A nanobody against a charged site on a plant glycosyltransferase

A surface that mixes acidic, basic and nonpolar side chains poses a difficult problem, because a binder must displace water from charged groups and compensate them for the loss. Here that surface belonged to glycosyltransferase family protein 64 C3 of Arabidopsis thaliana, and the binder was a nanobody. All structures and outcomes were predicted by computation, and none was checked by experiment.

Target sequence: DPDPCDATNQREFQKLRSDQITVLINGYSEYRIPLLQTIVASYSSSSIVSSILVLWGNPSTPDQLLDQLYQNLTQYSPGSASISLIQQSSSSLNARFLPRSSVDTRAVLICDDDVEIDQRSLEFAFSVWKSNPDRLVGTFVRSHGFDLQGKEWIYTVHPDKYSIVLTKFMMMKQDYLFEYSCKGGVEMEEMRMIVDQMRNCEDILMNFVAADRLRAGPIMVGAERVRDWGDARNEEVEERVRDVGLSSRRVEHRKRRGNCIREFHRVMGKMPLMYSYGKVVNSVGEQGLCRKAGKLVFCDRD

Starting nanobody: QVQLQESGGGLVQPGGSLRLSCAASGFTFSDYWMSWVRQAPGEGREWVSDISGSGGYTYYADSVKGRFTIARDNVKNTLYLLMDSLKSDDTAVYYCARELEYDSSGEGYFDYWGQGTQVTVSS

The predicted pose of the binder on its target:
Amino acid sequence: DPDPCDATNQREFQKLRSDQITVLINGYSEYRIPLLQTIVASYSSSSIVSSILVLWGNPSTPDQLLDQLYQNLTQYSPGSASISLIQQSSSSLNARFLPRSSVDTRAVLICDDDVEIDQRSLEFAFSVWKSNPDRLVGTFVRSHGFDLQGKEWIYTVHPDKYSIVLTKFMMMKQDYLFEYSCKGGVEMEEMRMIVDQMRNCEDILMNFVAADRLRAGPIMVGAERVRDWGDARNEEVEERVRDVGLSSRRVEHRKRRGNCIREFHRVMGKMPLMYSYGKVVNSVGEQGLCRKAGKLVFCDRD
Amino acid sequence: QVQLQESGGGLVQPGGSLRLSCAASGFTFSDYWMSWVRQAPGEGREWVSDISGSGGYTYYADSVKGRFTIARDNVKNTLYLLMDSLKSDDTAVYYCARELEYDSSGEGYFDYWGQGTQVTVSS
Repeated sequence: DPDPCDATNQREFQKLRSDQITVLINGYSEYRIPLLQTIVASYSSSSIVSSILVLWGNPSTPDQLLDQLYQNLTQYSPGSASISLIQQSSSSLNARFLPRSSVDTRAVLICDDDVEIDQRSLEFAFSVWKSNPDRLVGTFVRSHGFDLQGKEWIYTVHPDKYSIVLTKFMMMKQDYLFEYSCKGGVEMEEMRMIVDQMRNCEDILMNFVAADRLRAGPIMVGAERVRDWGDARNEEVEERVRDVGLSSRRVEHRKRRGNCIREFHRVMGKMPLMYSYGKVVNSVGEQGLCRKAGKLVFCDRD
Repeated sequence: QVQLQESGGGLVQPGGSLRLSCAASGFTFSDYWMSWVRQAPGEGREWVSDISGSGGYTYYADSVKGRFTIARDNVKNTLYLLMDSLKSDDTAVYYCARELEYDSSGEGYFDYWGQGTQVTVSS
């Protein structure tokens, strides 16, 4: 689209497809192309996926490699989902959230090129989203927090609450693309510039946008099978990633993301992130243990 | 074709100073965070410092904080590491690396590396 922010290109929610989703998946690393191809093939096989847009953000990638990638994506991804490869004009992470006229579904799935979720879990996440269409729904969560000693907002993990869904798997109303990219005036312009300066934190900013609009936190959903090659702590991660002194790098990453939260708070003049509690799981299993006739059995059993 | 070329290493006495340079070409230098990573003999690679594309944000490993300064010149497409108060345990090959886009795991990867420059701190 020549102007992704032309409001005449926005479609009414009720005219968008309700039975399927559009997958928006970032690609950057040429080394992860085999993983990207596997993930695209997996999601393309699901009946709930209408289309997959592969957003290629590395401007240094040769055209020959991109041509081969597109051929492989279409060859290895049979079925009804349409597949597009979009070479982005810049490496800006904000571009992953641009509105696109080809998105004809109410829901979009934002995901990375190094995480695989099984088909049943994908369908479950969509079911949860359909019941909560204004909420961000995802499988990977983090939190903001306030560090009392440093007297500042931080990026962290709490054991019992969360406020941030990661782009590893983030399902949302397609309207949020327009909200993020095209609205909010000078405040959003400045915050999108912070994302560009940090080359990070577009996911945190989307959580700010959604929380501010809805005044509610996101929803965490469980998945039956998750393969996460982007986390160096997992045994499946390539050896060269493990060679980079990862502990000090993780500290830098957390500090950078904490700085983003502080900058977004400064620009907005408020902290819109809200905590959510609990994880929705695809189970109606037993509710703990009860003592019946001298035996320990699952509660709510005959 | 992305290229990174380090220079400025050498032999220096403890307490001394060195300035490392990394000449970059083949990409829009100012768009990328750049890092220095070092590798001591027989050890794995250790991240040392990084700097934002504009130069406005810098971060340091605890082991070098207060002694090393990262800088960049976006006109000359050059990354620098100013090393003061050098210690024997700073002896390593120092690499210039371009940051790959962070993904949601936060581990950070480098897609291009220089060949390295040797820094030796000994009496």

Numbering ran sequentially along each chain, without an antibody scheme. Edited positions belonged to the binder, and the residues they touched to the target. Each step was compared with the working design, the best found up to then.

The first step changed E to R at position 101, in the CDR3 loop, where glutamate had rested against Y28. The edit was expected to raise affinity for the target and was kept. The arginine lay near the like charges of R249 and R256, so its contacts did not explain the gain.

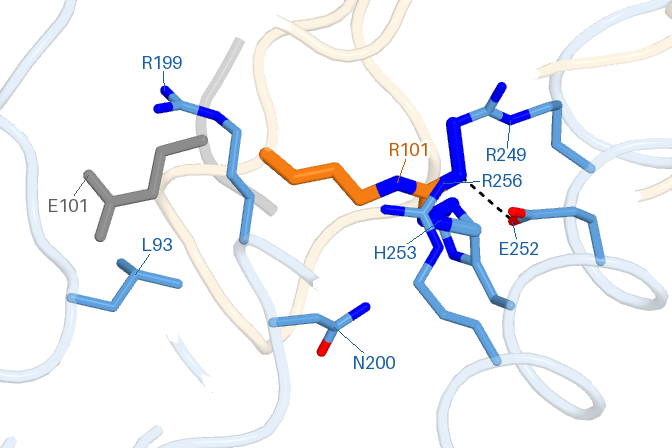
E to R at position 101, with the old side chain gray, the new one orange, and target residues including R249 and R256 blue. Throughout, dashed lines are the polar contacts of just the one model drawn; the discussion ignores those that don't recur across predictions.

Next came R to L at position 101, removing the charge beside R249 and R256. In terms of predicted binding, this left the binder about on par with the working design, and arginine stayed. In a shifted pose, leucine touched Y28, P59 and S91. Since such different side chains served equally, the earlier gain may have come from losing glutamate.

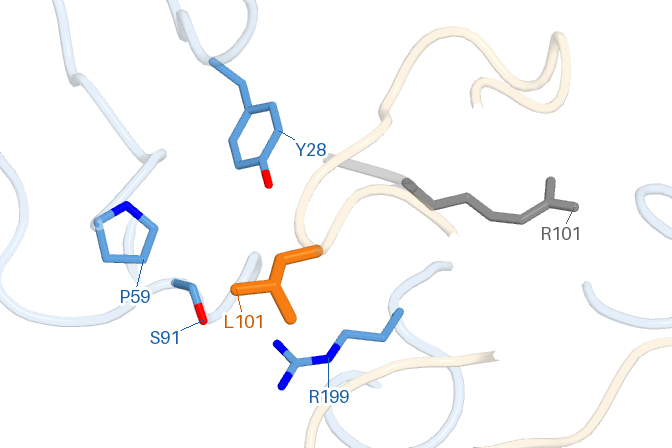
R to L at position 101 near target Y28, P59 and S91, with the old binder laid onto the new pose.

The third step paired R to Y at position 101 with S to R at position 104. The old arginine had neighbored R249 and R256, and the serine had hydrogen-bonded to T167. Modelled engagement of the target persisted essentially unchanged, and neither edit was kept. Y101 lay against Y28, S91 and L93, while R104 formed a salt bridge with E202, perhaps offset by repulsion from R96.

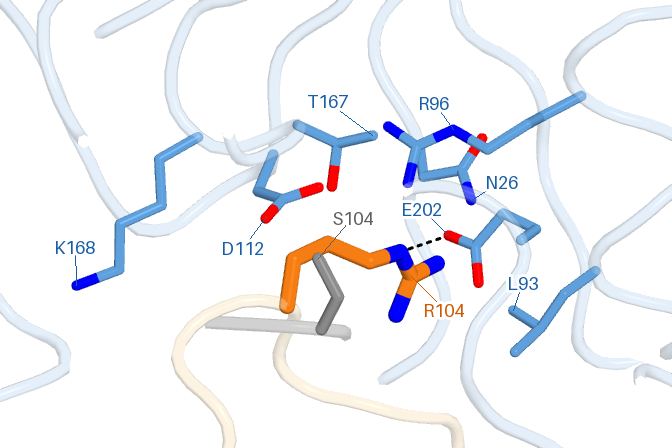
S to R at position 104, with target R96, T167 and E202.

Four edits followed together: R to Y at position 101, S to D at 105, G to K at 106 and Y to W at 109. The arginine had sat near R249 and R256, while the serine had only grazed D112, D114 and K168, the glycine G230 and H253, and the tyrosine R32. The variant showed reduced predicted binding and was dropped. Y101 gained hydrogen bonds and W109 met R249, but D105, though paired with R32, approached D113 and D114, and K106 approached R250. The pose shifted, and binder D50 and E99 lost salt bridges to R249. These electrostatic costs may have outweighed the added contacts.

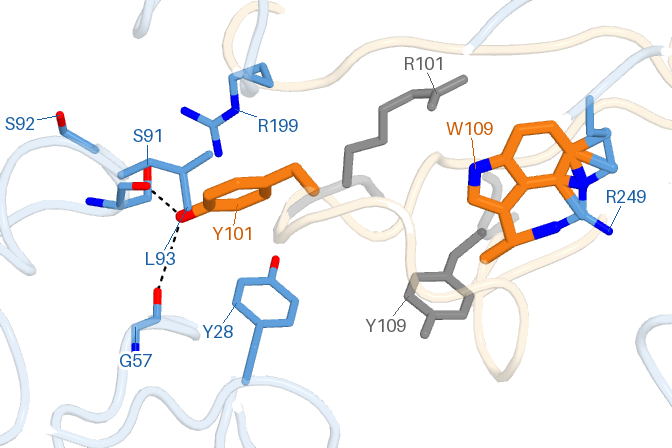
R to Y at position 101 and Y to W at 109, with target Y28, S91, R199 and R249.

The fifth step combined R to Y at position 101, D to K at 103 and G to S at 106. The arginine had neighbored R249 and R256, the aspartate had faced the acids D112 and D114, and the glycine had brushed G230 and H253. The edits were expected to raise affinity, and all three entered the working design. Y101 touched L93 and R199, K103 formed salt bridges with D113 and D114, and the S106 backbone hydrogen-bonded to H253. Turning repulsion into attraction plausibly helped, although this step isolated no single edit.

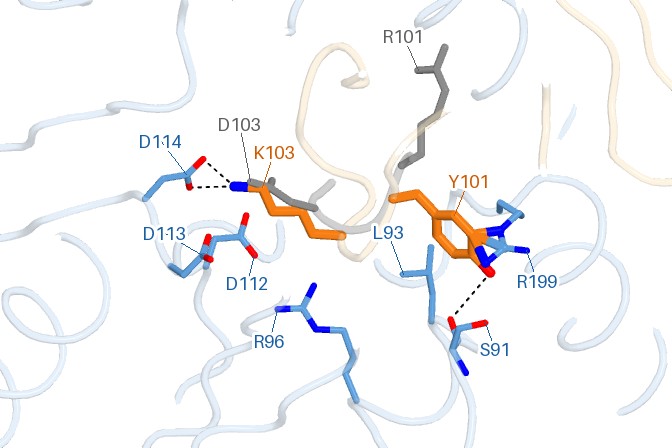
R to Y at position 101 and D to K at 103, with target L93, D112, D113, D114 and R199.

The next edits were K to D at position 103, S to D at 104 and S to G at 106. K103 had engaged the acidic run from D112 to D114, S104 had hydrogen-bonded to E202, D203 and R257, and S106 to H253. For predicted binding, the variant was inferior to the working design and was discarded. In a shifted pose, D104 paired with R142, but D103 lay near D112 and binder Y102 lost contact with N26, G27 and Y28. The new salt bridge apparently could not cover the losses.

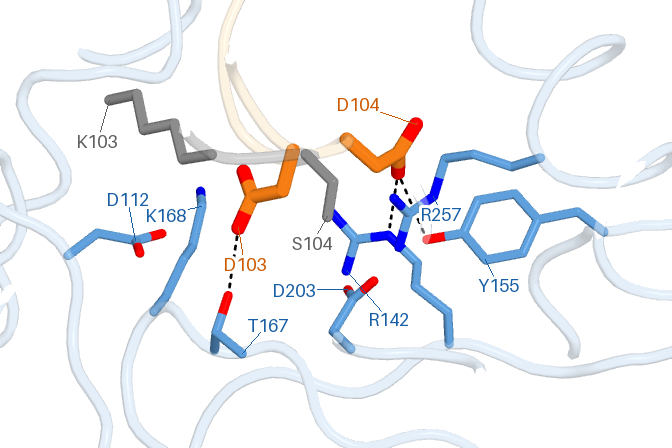
S to D at position 104 and K to D at 103 near target D112, R142 and Y155, with the old binder laid onto the new pose.

The seventh step made K to D at position 103, S to G at 105 and S to G at 106. These residues had contacted, respectively, the acidic run, D112 and K168, and H253. Computed engagement waned, so the working design stood. The pose moved, and although the D103 and G106 backbones bonded to H253, G105 made only glancing contacts. Lost salt bridges and a more flexible loop were both plausible causes.

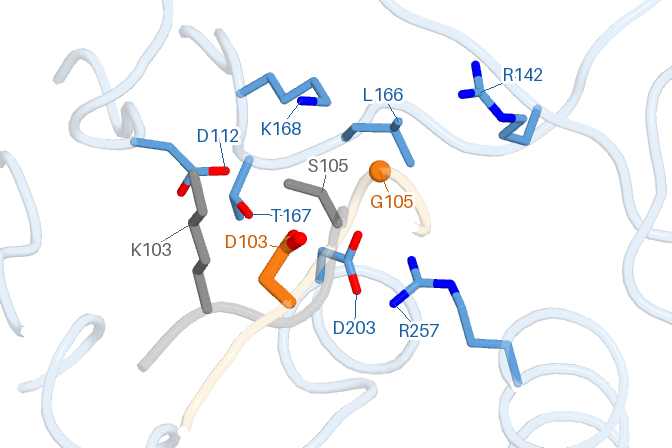
K to D at position 103 and S to G at 105, with target D112, R142 and K168.

Then came K to S at position 103 with S to G at 106, replacing the partners of the acidic run and H253. The variant showed reduced binding in the model and was set aside. S103 only brushed H253, while G106 kept the backbone bond to it. Merely avoiding a negative charge at 103 therefore seemed insufficient, at least alongside glycine at 106.

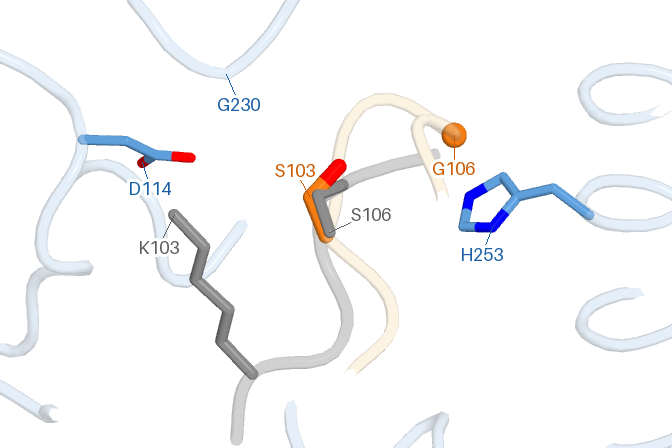
K to S at position 103 and S to G at 106 near target D114, G230 and H253, with the old binder laid onto the new pose.

The ninth step changed Y to F at position 59, in CDR2. Tyrosine had lain along a helix at E252, K255 and R256 and hydrogen-bonded to N259. The edit was expected to raise affinity slightly and was carried forward. Phenylalanine rested on K255, R256 and N259, suggesting that the hydrogen bond had been dispensable.

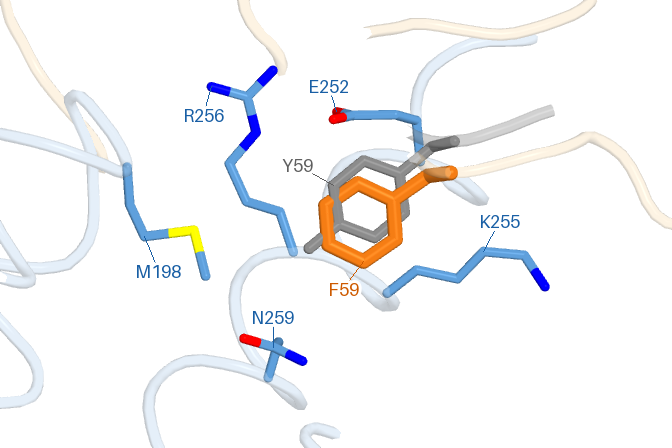
Y to F at position 59, with target E252, K255, R256 and N259.

F to Y at position 59 was then combined with K to D at 103 and S to G at 106. The old residues had touched that helix, the acidic run and H253, respectively. In predicted binding, the variant was far inferior to the working design and was rejected. Y59 regained its bond to N259, and D103 paired with R32 but lay near D114. The pose shifted and binder D62 lost its salt bridge to K255, so the disruption apparently spread beyond the edited loops.

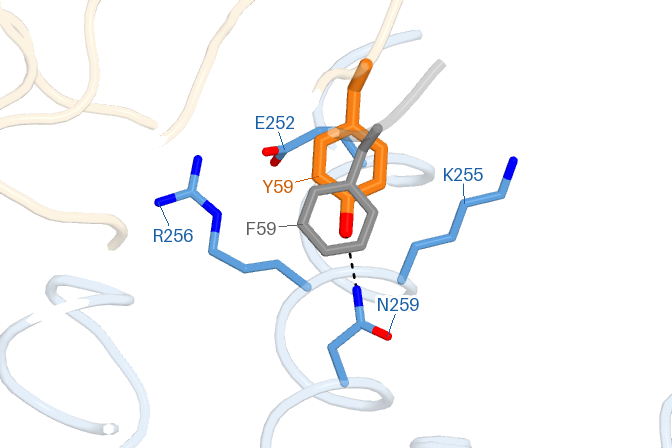
F to Y at position 59, with target E252, K255, R256 and N259.

The eleventh step made only F to Y at position 59 and K to D at 103, again at the helix and the acidic run. Modelled engagement waned, and neither edit was kept. Y59 bonded to N259, while D103 paired with R32 but faced all three aspartates. Because the difference at 59 had been slight alone, the charge reversal probably contributed. The loss was milder than in the preceding step, which differed only at 106, implying that serine there also helped.

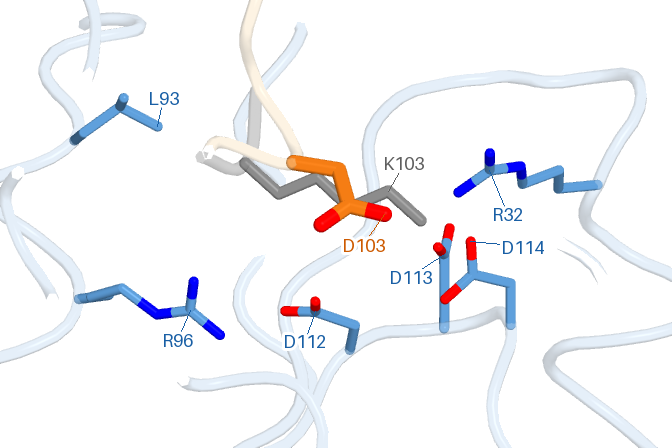
K to D at position 103, with target R32, D112, D113 and D114.

Another step joined F to W at position 59 with K to D at 103 and S to G at 106, altering the contacts with the helix, acidic run and H253. The variant showed greatly reduced predicted binding and was dropped. Tryptophan reached M198 and hydrogen-bonded to E252, but D103 lay near D114, and in the shifted pose binder D31, W33 and W47 lost hydrogen bonds. The same CDR3 edits had fared as poorly with tyrosine, so tryptophan could not be singled out.

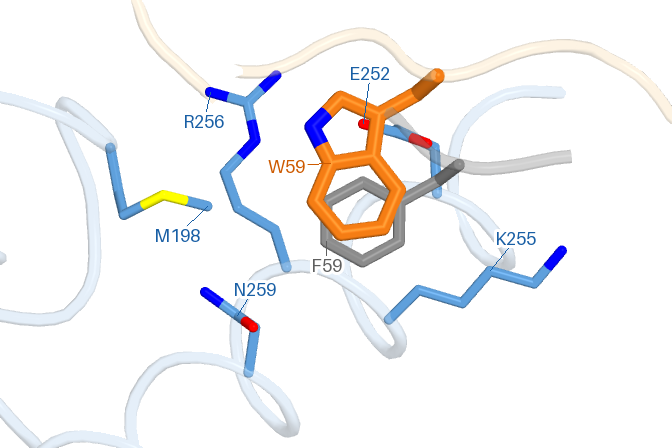
F to W at position 59, with target M198, E252, K255 and R256.

The thirteenth step changed Y to W at position 109, where tyrosine had covered the loop residues D243, V244 and G245. The edit was expected to raise affinity slightly and was adopted. Tryptophan spanned V244, R249 and E252, and its backbone bonded to D243. The pose shifted, bringing binder V37 and R45 against V244 and drawing K103 off D112. Broader packing around V244 may have supplied the gain.

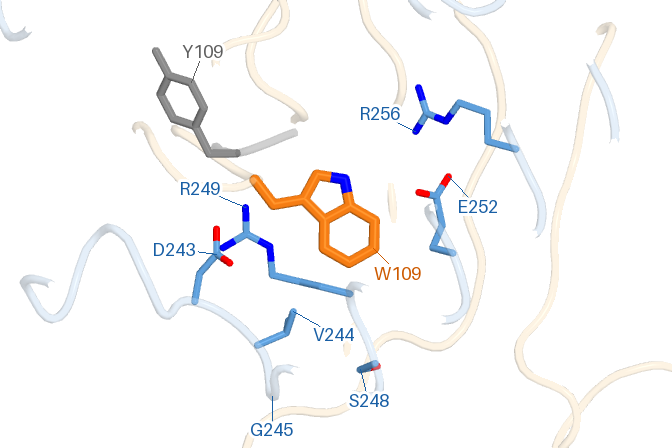
Y to W at position 109, with target D243, V244, R249 and E252.

F to Q at position 59 replaced a ring that by then touched M198, K255, R256 and N259. In terms of predicted binding, the variant was roughly on par with the working design, and phenylalanine stayed. Glutamine still lay against K255 and R256, and hydrogen-bonded to E252 and the R256 backbone. Polar contacts apparently made up for the ring.

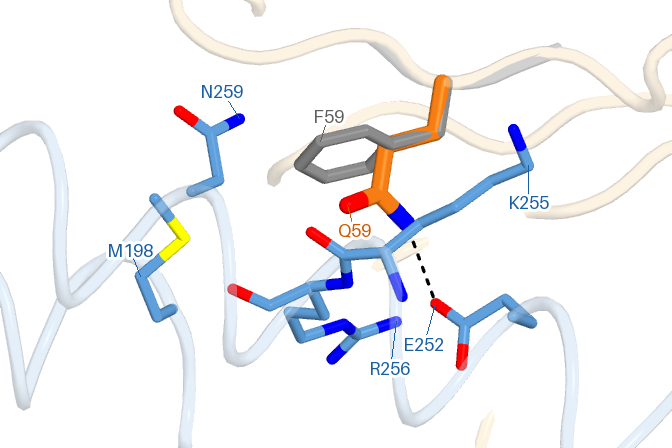
F to Q at position 59, with target E252, K255 and R256.

F to R at position 110 altered a residue whose backbone had hydrogen-bonded to D243. Computed engagement persisted about unchanged, and the edit was not kept. Arginine retained that bond and added salt bridges to D243 and E252, but the pose shifted and binder Y101 lost contact with S91. That loss, or the cost of stripping water from the charges, may have cancelled the benefit.

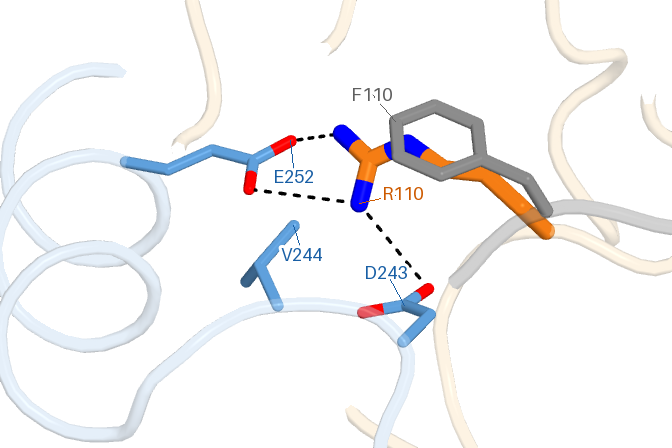
F to R at position 110, with target D243, V244 and E252.

The best design overall came from the thirteenth step and carried F59, Y101, K103, S106 and W109. It was predicted to bind far better than the starting nanobody, with a confidently modelled interface.

Final nanobody: QVQLQESGGGLVQPGGSLRLSCAASGFTFSDYWMSWVRQAPGEGREWVSDISGSGGYTFYADSVKGRFTIARDNVKNTLYLLMDSLKSDDTAVYYCARELYYKSSSEGWFDYWGQGTQVTVSS

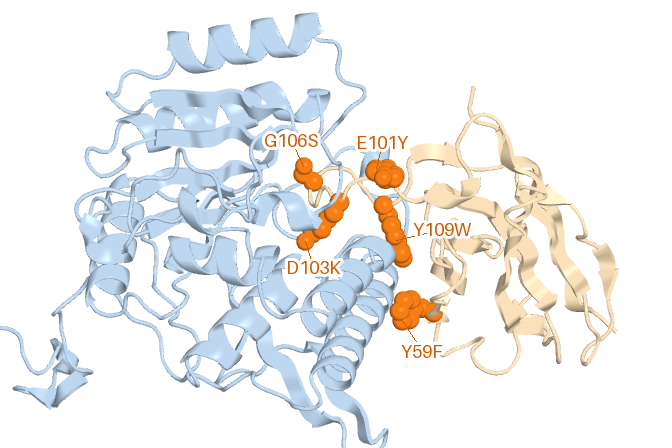
The whole final complex, with the target pale blue, the binder pale orange and side chains that differ from the start as orange spheres.

The predictions favored a binder that spread its hold across loops and framework. Binder W33, W47, Y57 and F59 covered the target surface around M198 and the helix bearing K255 and R256, whose charges were met by binder D50, D62 and E99. Position 59 accepted phenylalanine or glutamine. In CDR3, the favored combination placed tyrosine at 101 against S91 and R199, serine at 106 against R32 and D114, and, by a small margin, tryptophan at 109 against V244. Lysine was favored at 103, although its salt bridges were not evident in the final pose.

The predictions disfavored glutamate at 101, combinations that put aspartate at 103 or 105 near the target's acidic run, and a return to glycine at 106. Variants with extra salt bridges from arginine at 104 or 110 brought no net predicted gain.